The target was a bacterial protein annotated as a transporter.

Target sequence: MTDPLHGVTLQTIVERLADEYGWEGLAQRVPVRCFQYDPSVQSSLKFLRKTPWARARVEALYVDLVTR

Starting minibinder sequence: QKYEIEVEVYPLKGKADTTELKKLIKEFFELRPDEILKSKKKFTLSPNYTVEDVGDYEDGEINLHIVDKNGNEFQGVIKIKKQ

A model of the two together, with the target as the first chain:
């Protein structure tokens, strides 16, 4: 396995993390404003697409989830 | 071109006074907006604060990753109103 993110959409990542941890659990693990205030999949995608430093943290959390 | 902006700052962990950081971001943007809008290079705001990463400008805002000299991290948000 060379890249667990290969072929995985950002939407799938956010949906899987929200299902696993809930929005509160996601905000505790990646404490950015969009997860702390009125979170949704759509608002998260808008924020993460324009915020590479936050996207990297979200992707790292997803990799930890799927490789544990 | 002069921009009308609002600046918000949020500590990633705990509580920290954000008053100085808000002022520094606003002053920097007013003097050098292209360093934030067009450049992706990290830079220092002051000896105490470094912008480690600059997000893309979309939907009227840009999101900054800022670290202070002690390693505390902040999310900066610049909301831009064009005029």
């Amino acid at each position: 396995m060379t890249d667990p993110l290969h072929g995985v959409t950002l939407q799938t990542i956010v949906e899987r993390l929200a299902d696993e941890y809930g929005w509160e659990g996601l905000a505790q693990r990646v404490p950015v404003r969009c997860f702390q205030y009125d979170p949704s999949v759509q608002s998260s995608l808008k924020f993460l697409r324009k915020t590479p430093w936050a996207r990297a943290r979200v992707e790292a959390l997803y990799v930890d989830l799927v490789t544990r | 071109q002069k921009y009308e902006i609002e600046v918000e700052v949020y500590p990633l962990k705990g509580k920290a006074d954000t008053t100085e950081l808000k002022k520094l971001i606003k002053e920097f943007f007013e003097l050098r907006p292209d360093e934030i809008l067009k450049s992706k290079k990290k830079f220092t705001l002051s000896p105490n604060y470094t912008v480690e990463d600059v997000g893309d400008y979309e939907d009227g805002e840009i999101n900054l990753h800022i670290v202070d000299k002690n390693g505390n991290e902040f999310q900066g948000v610049i909301k831009i109103k064009k005029q």

All structures were computed, and every statement about binding rests on a prediction for the interface, not on a measurement.

The first mutant had valine in place of Asn63, in the binder's fourth strand. The starting design had no reliable placement on the target, so Asn63 had no assignable contacts. Predicted affinity was essentially unchanged, and the placement stayed uncertain.

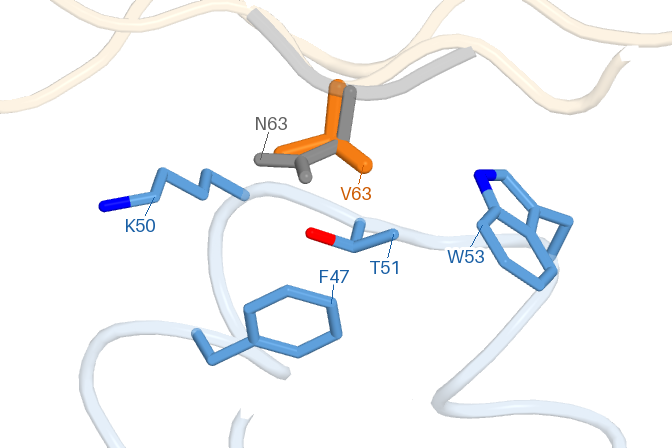
Valine in place of Asn63, with target Phe47, Lys50, Thr51 and Trp53; close-ups show old side chains in gray, new ones in orange and target residues in blue. Dashes in these pictures mark polar contacts in a single prediction; some don't hold up in repeat predictions, and the text doesn't count them.

Glycine in place of Glu73 removed an acidic side chain, with no known partner, from the fifth strand. This mutant scored about level with the starting design and likewise had no well-defined binding mode.

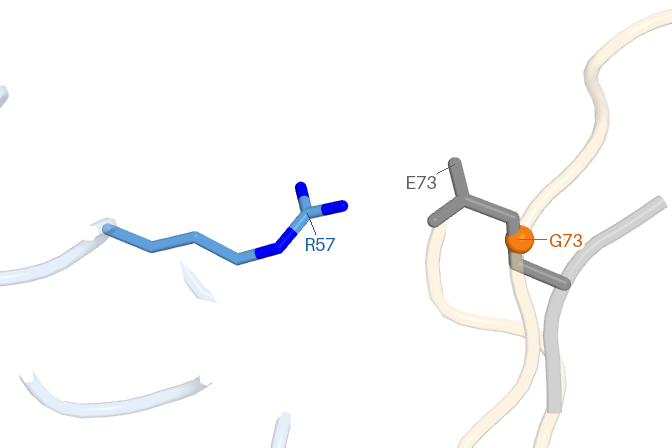
Glycine in place of Glu73, with target Arg57.

Two strand residues without established contacts were swapped together: methionine in place of His65 and tryptophan in place of Gln75. The pair was predicted to weaken binding. The added hydrophobic bulk did not settle the complex, and neither swap could be blamed individually.

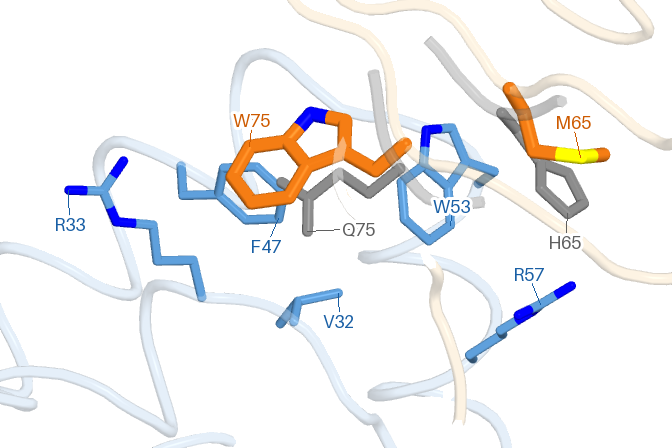
Methionine in place of His65 and tryptophan in place of Gln75, with target Val32, Arg33, Phe47, Trp53 and Arg57.

Another mutant combined glutamine in place of loop residue Asp56 with methionine in place of Asn63, again with no contacts to go on. It was expected to be a weaker binder. Its position on the target remained unresolved, leaving the cause unclear.

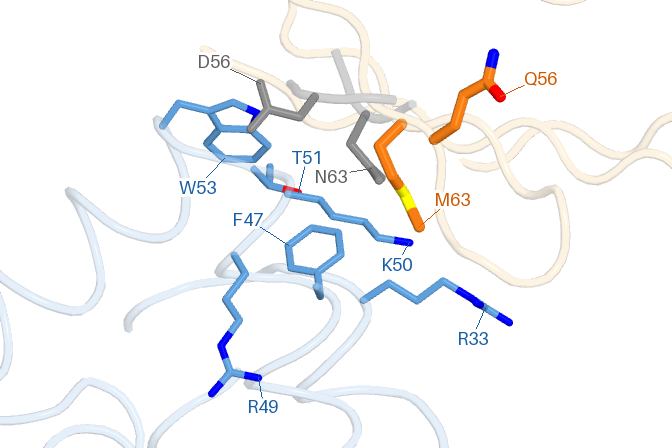
Glutamine in place of Asp56 and methionine in place of Asn63, with target Arg33, Phe47, Arg49, Lys50, Thr51 and Trp53.

Glutamine in place of Gly55 was paired with asparagine in place of Asp56, neither with an identified partner. Predicted affinity was lower, and no dependable arrangement emerged. Lost loop flexibility or lost negative charge might have contributed.

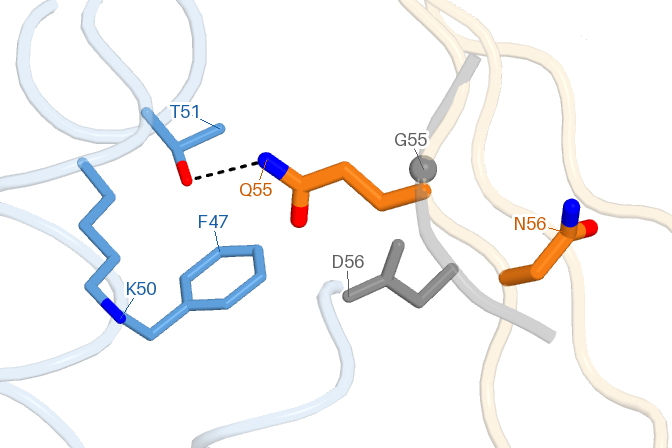
Glutamine in place of Gly55 and asparagine in place of Asp56, with target Phe47, Lys50 and Thr51 and the old binder superimposed on the new pose.

In the first strand, serine in place of Tyr10 removed an aromatic ring whose contacts were unknown. The swap was predicted to diminish binding. Docking stayed ambiguous, though the small serine may have offered too little packing surface.

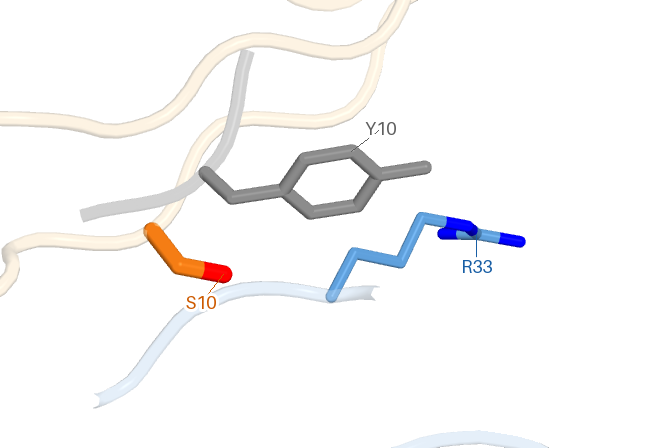
Serine in place of Tyr10, with target Arg33.

Arginine in place of Asp59 reversed the charge of a loop residue with no assigned partner. The mutant scored below the starting design. It too lacked a clear placement, but repulsion from basic target residues was one possible cause.

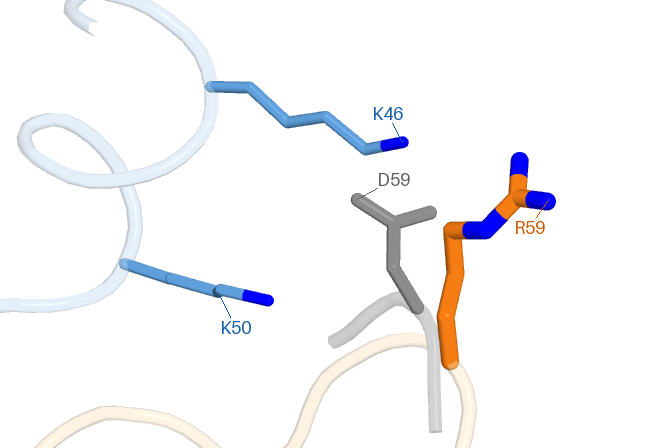
Arginine in place of Asp59, with target Lys46 and Lys50.

Glutamine in place of Leu12 made a first-strand position of undetermined contacts polar. The result was expected to be a weaker binder. Lost hydrophobic packing was plausible, although the model was too uncertain to show it.

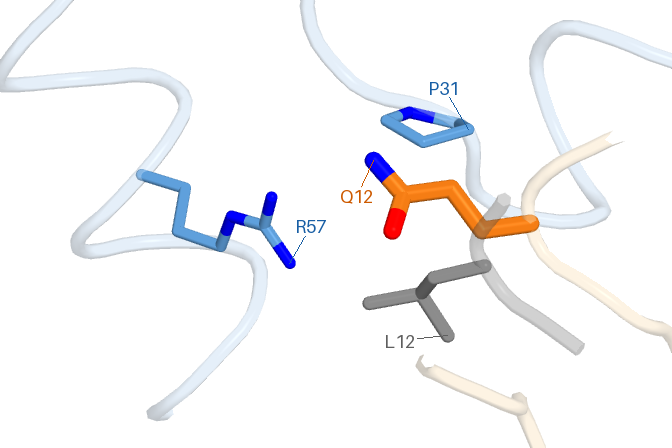
Glutamine in place of Leu12, with target Pro31 and Arg57.

Serine in place of Leu64 shortened a fourth-strand side chain with no known target contact. Predicted affinity stayed about the same, and the binder still found no definite site.

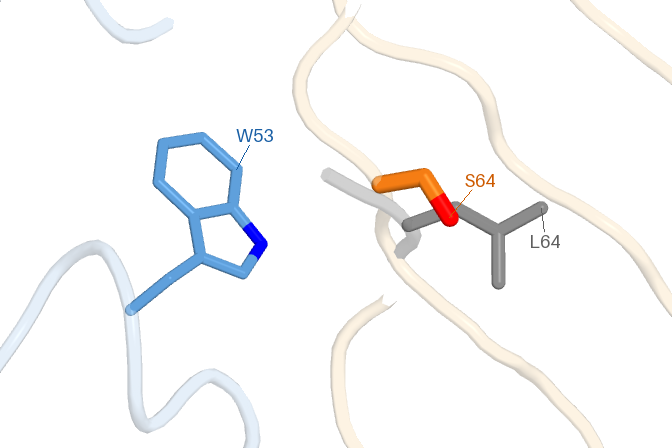
Serine in place of Leu64, with target Trp53.

Arginine in place of Glu61 reversed a charge in the same strand, where contacts were also undefined. This was predicted to weaken binding. The complex remained unresolved, but as at position 59, positive charge may have been unwelcome.

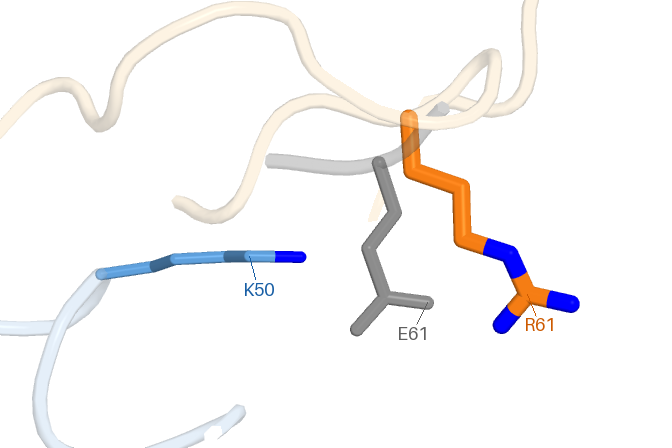
Arginine in place of Glu61, with target Lys50.

Glutamate in place of Asp59, still without a known partner, lengthened the side chain by one carbon. Predicted binding hardly moved, and the placement was still doubtful. Taken with the arginine swap, this suggested that charge mattered more here than exact length.

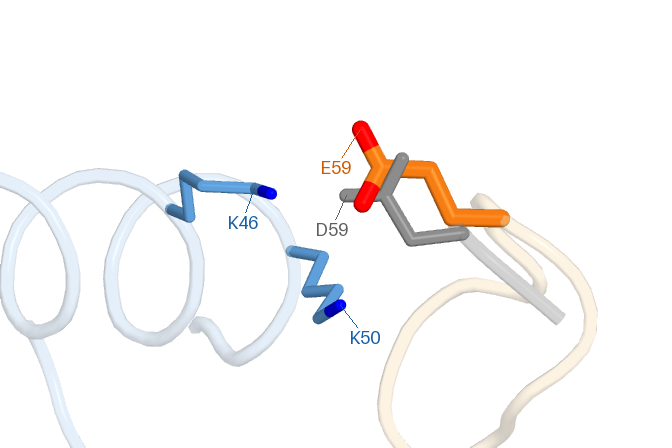
Glutamate in place of Asp59, with target Lys46 and Lys50.

Threonine in place of Asn63 introduced a branched, polar side chain at a position whose contacts remained unknown. It scored below the starting design. Without a trustworthy complex, nothing explained why it differed from the similarly shaped valine.

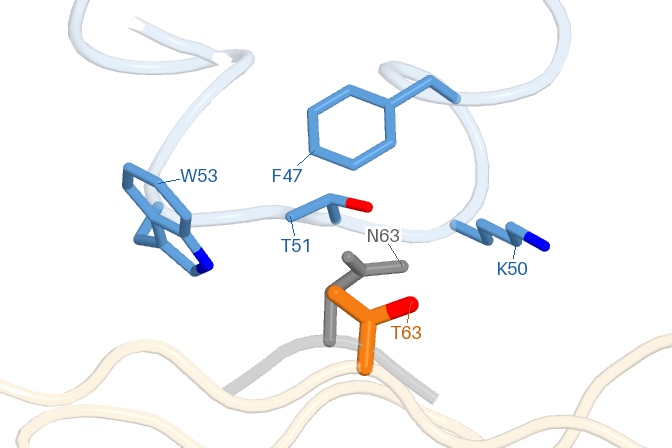
Threonine in place of Asn63, with target Phe47, Lys50, Thr51 and Trp53.

Valine in place of Leu64 kept this position hydrophobic; the leucine had no assignable contacts. Predicted affinity was far higher, and this mutant became the working design. The binder now adopted a defined position, with Val64 only grazing target Trp53. So slight a contact could not explain the gain. Valine favors strands and, unlike serine, preserves hydrophobic packing, so it may have steadied the strand and positioned its neighbors.

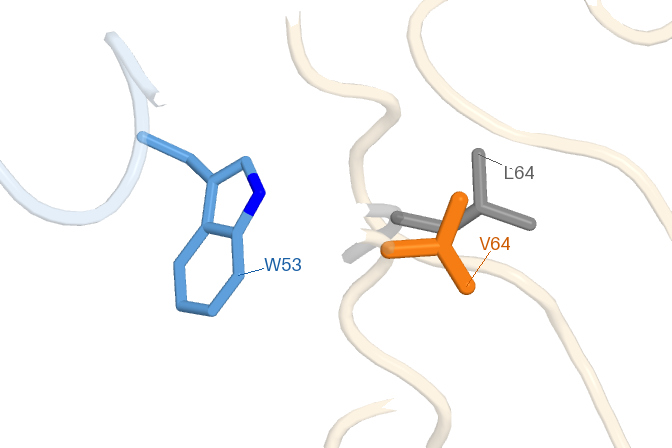
Valine in place of Leu64, with target Trp53.

The next mutant had aspartate in place of Asn63, which in the working design rested against target Phe47 and hydrogen-bonded through its own backbone to target Trp53. The swap was predicted to diminish binding sharply, and the defined binding mode disappeared. Aspartate nearly matches asparagine in shape, so burying a charge beside aromatic rings was the likely penalty.

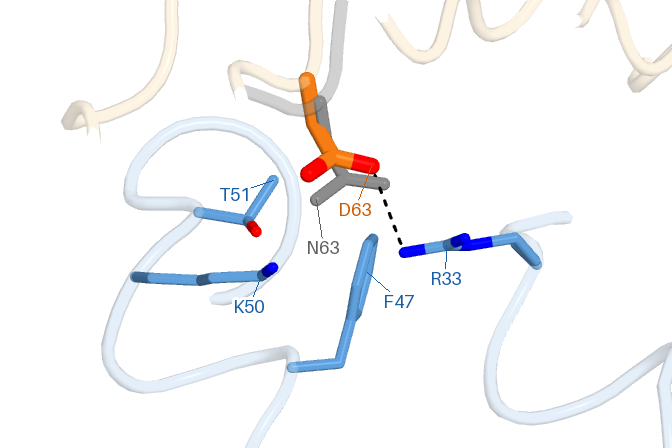
Aspartate in place of Asn63, with target Arg33, Phe47, Lys50 and Thr51.

Tyrosine in place of Asn63 put a large ring at the same contact with target Phe47 and Trp53. This mutant was expected to be a much weaker binder, and again could not be placed reliably. The ring was probably too bulky. No replacement tried here had scored above asparagine, suggesting a close fit to its size, shape and neutrality.

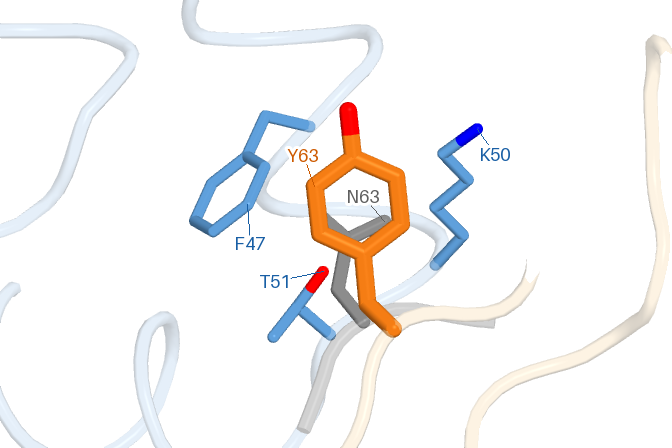
Tyrosine in place of Asn63, with target Phe47, Lys50 and Thr51.

Serine in place of Gln1 was combined with leucine in place of His65. Gln1 made no lasting target contact, whereas His65 lay against target Trp53 and hydrogen-bonded to target Arg57. Together the swaps were predicted to boost binding, and both entered the working design. Ser1 likewise had no consistent partner, and Leu65 kept the Trp53 contact without the hydrogen bond. Leucine may have suited the indole ring better, but neither swap was tested alone.

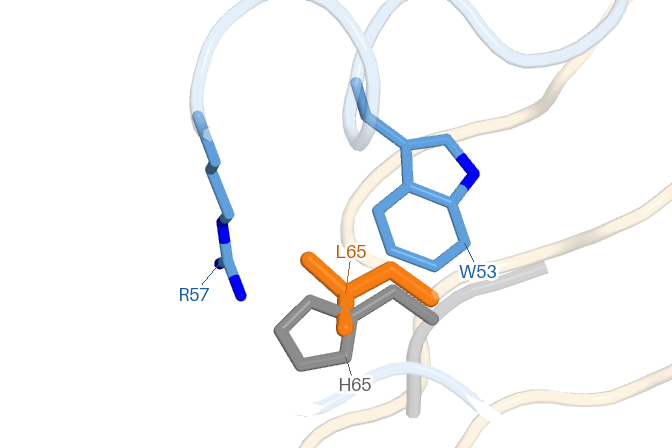
Leucine in place of His65, with target Trp53 and Arg57.

Glutamine in place of Glu61 neutralized a residue that lay along target Lys50 and formed a salt bridge with it. The mutant scored below the working design. Gln61 only brushed Lys50, and the salt bridge from binder Asp59 to that lysine also vanished. With the earlier arginine result, this suggested that negative charge at position 61 helped hold Lys50 between the two acids.

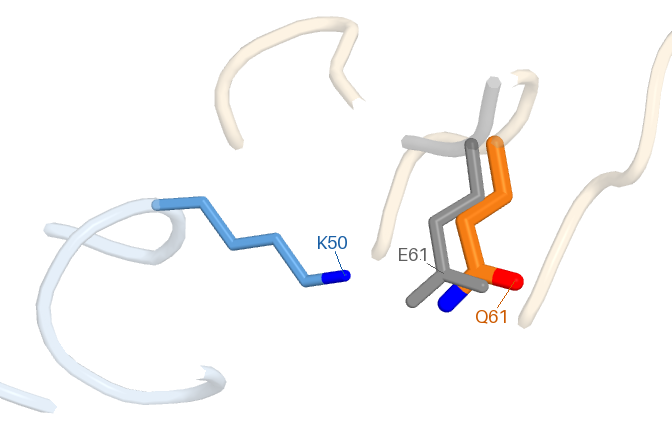
Glutamine in place of Glu61, with target Lys50.

Glycine in place of Asp53, in the binder's third strand, removed a side chain that pressed against the target's Trp53. This was predicted to strengthen binding, and the swap was kept. Gly53 made only marginal contact with the tryptophan. Removing a carboxylate may have relieved crowding or the cost of shedding water beside the ring.

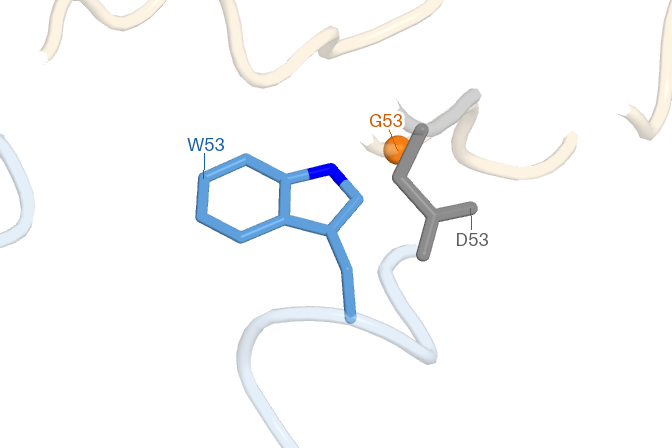
Glycine in place of binder Asp53, with target Trp53.

That mutant was the best overall, carrying Ser1, Gly53, Val64 and Leu65. It had a confidently modelled interface and was expected to be a far stronger binder than the starting design.

Final sequence: SKYEIEVEVYPLKGKADTTELKKLIKEFFELRPDEILKSKKKFTLSPNYTVEGVGDYEDGEINVLIVDKNGNEFQGVIKIKKQ

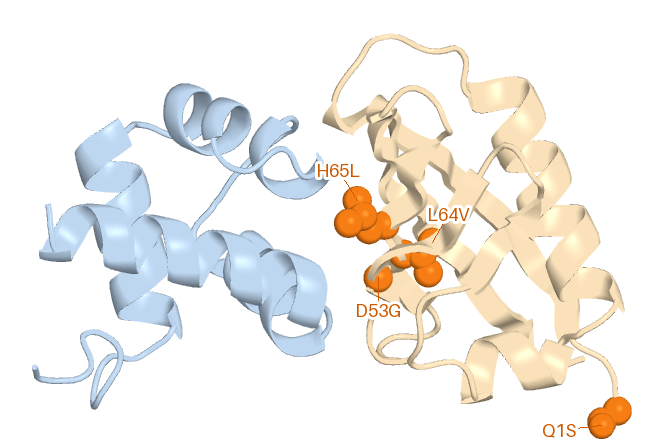
The final complex, with the target in pale blue, the binder in pale orange and side chains that differ from the start as orange spheres.

The predictions favored uncharged residues against the target's aromatic Phe47 and Trp53, and acids facing its basic side chains. At the aromatic patch, binder Asn63 contacted both residues, Leu65 lay on Trp53, and Gln75 touched both rings while hydrogen-bonding to the backbone of target Arg33. Valine was preferred at binder position 64 and glycine over aspartate at 53, although neither made much direct contact.

Target Lys50 was the other focus. It formed salt bridges with binder Asp59 and Glu61, lay against Glu58, and shared a backbone-to-backbone hydrogen bond with Asp56, which also touched target Pro52. At the edges, binder Glu73 paired with target Arg57, Tyr10 rested on target Arg33, and Leu12 covered target Pro31 and Val32, pointing to an acid, an aromatic and a hydrophobic side chain, respectively.

The clearest predicted liabilities were negative charge or a large ring at binder position 63 and loss of the acid at 61. Arginine at 59 or 61, serine at 10 and glutamine at 12 were also disfavored, on weaker evidence because those swaps were tried before the binder had a defined position.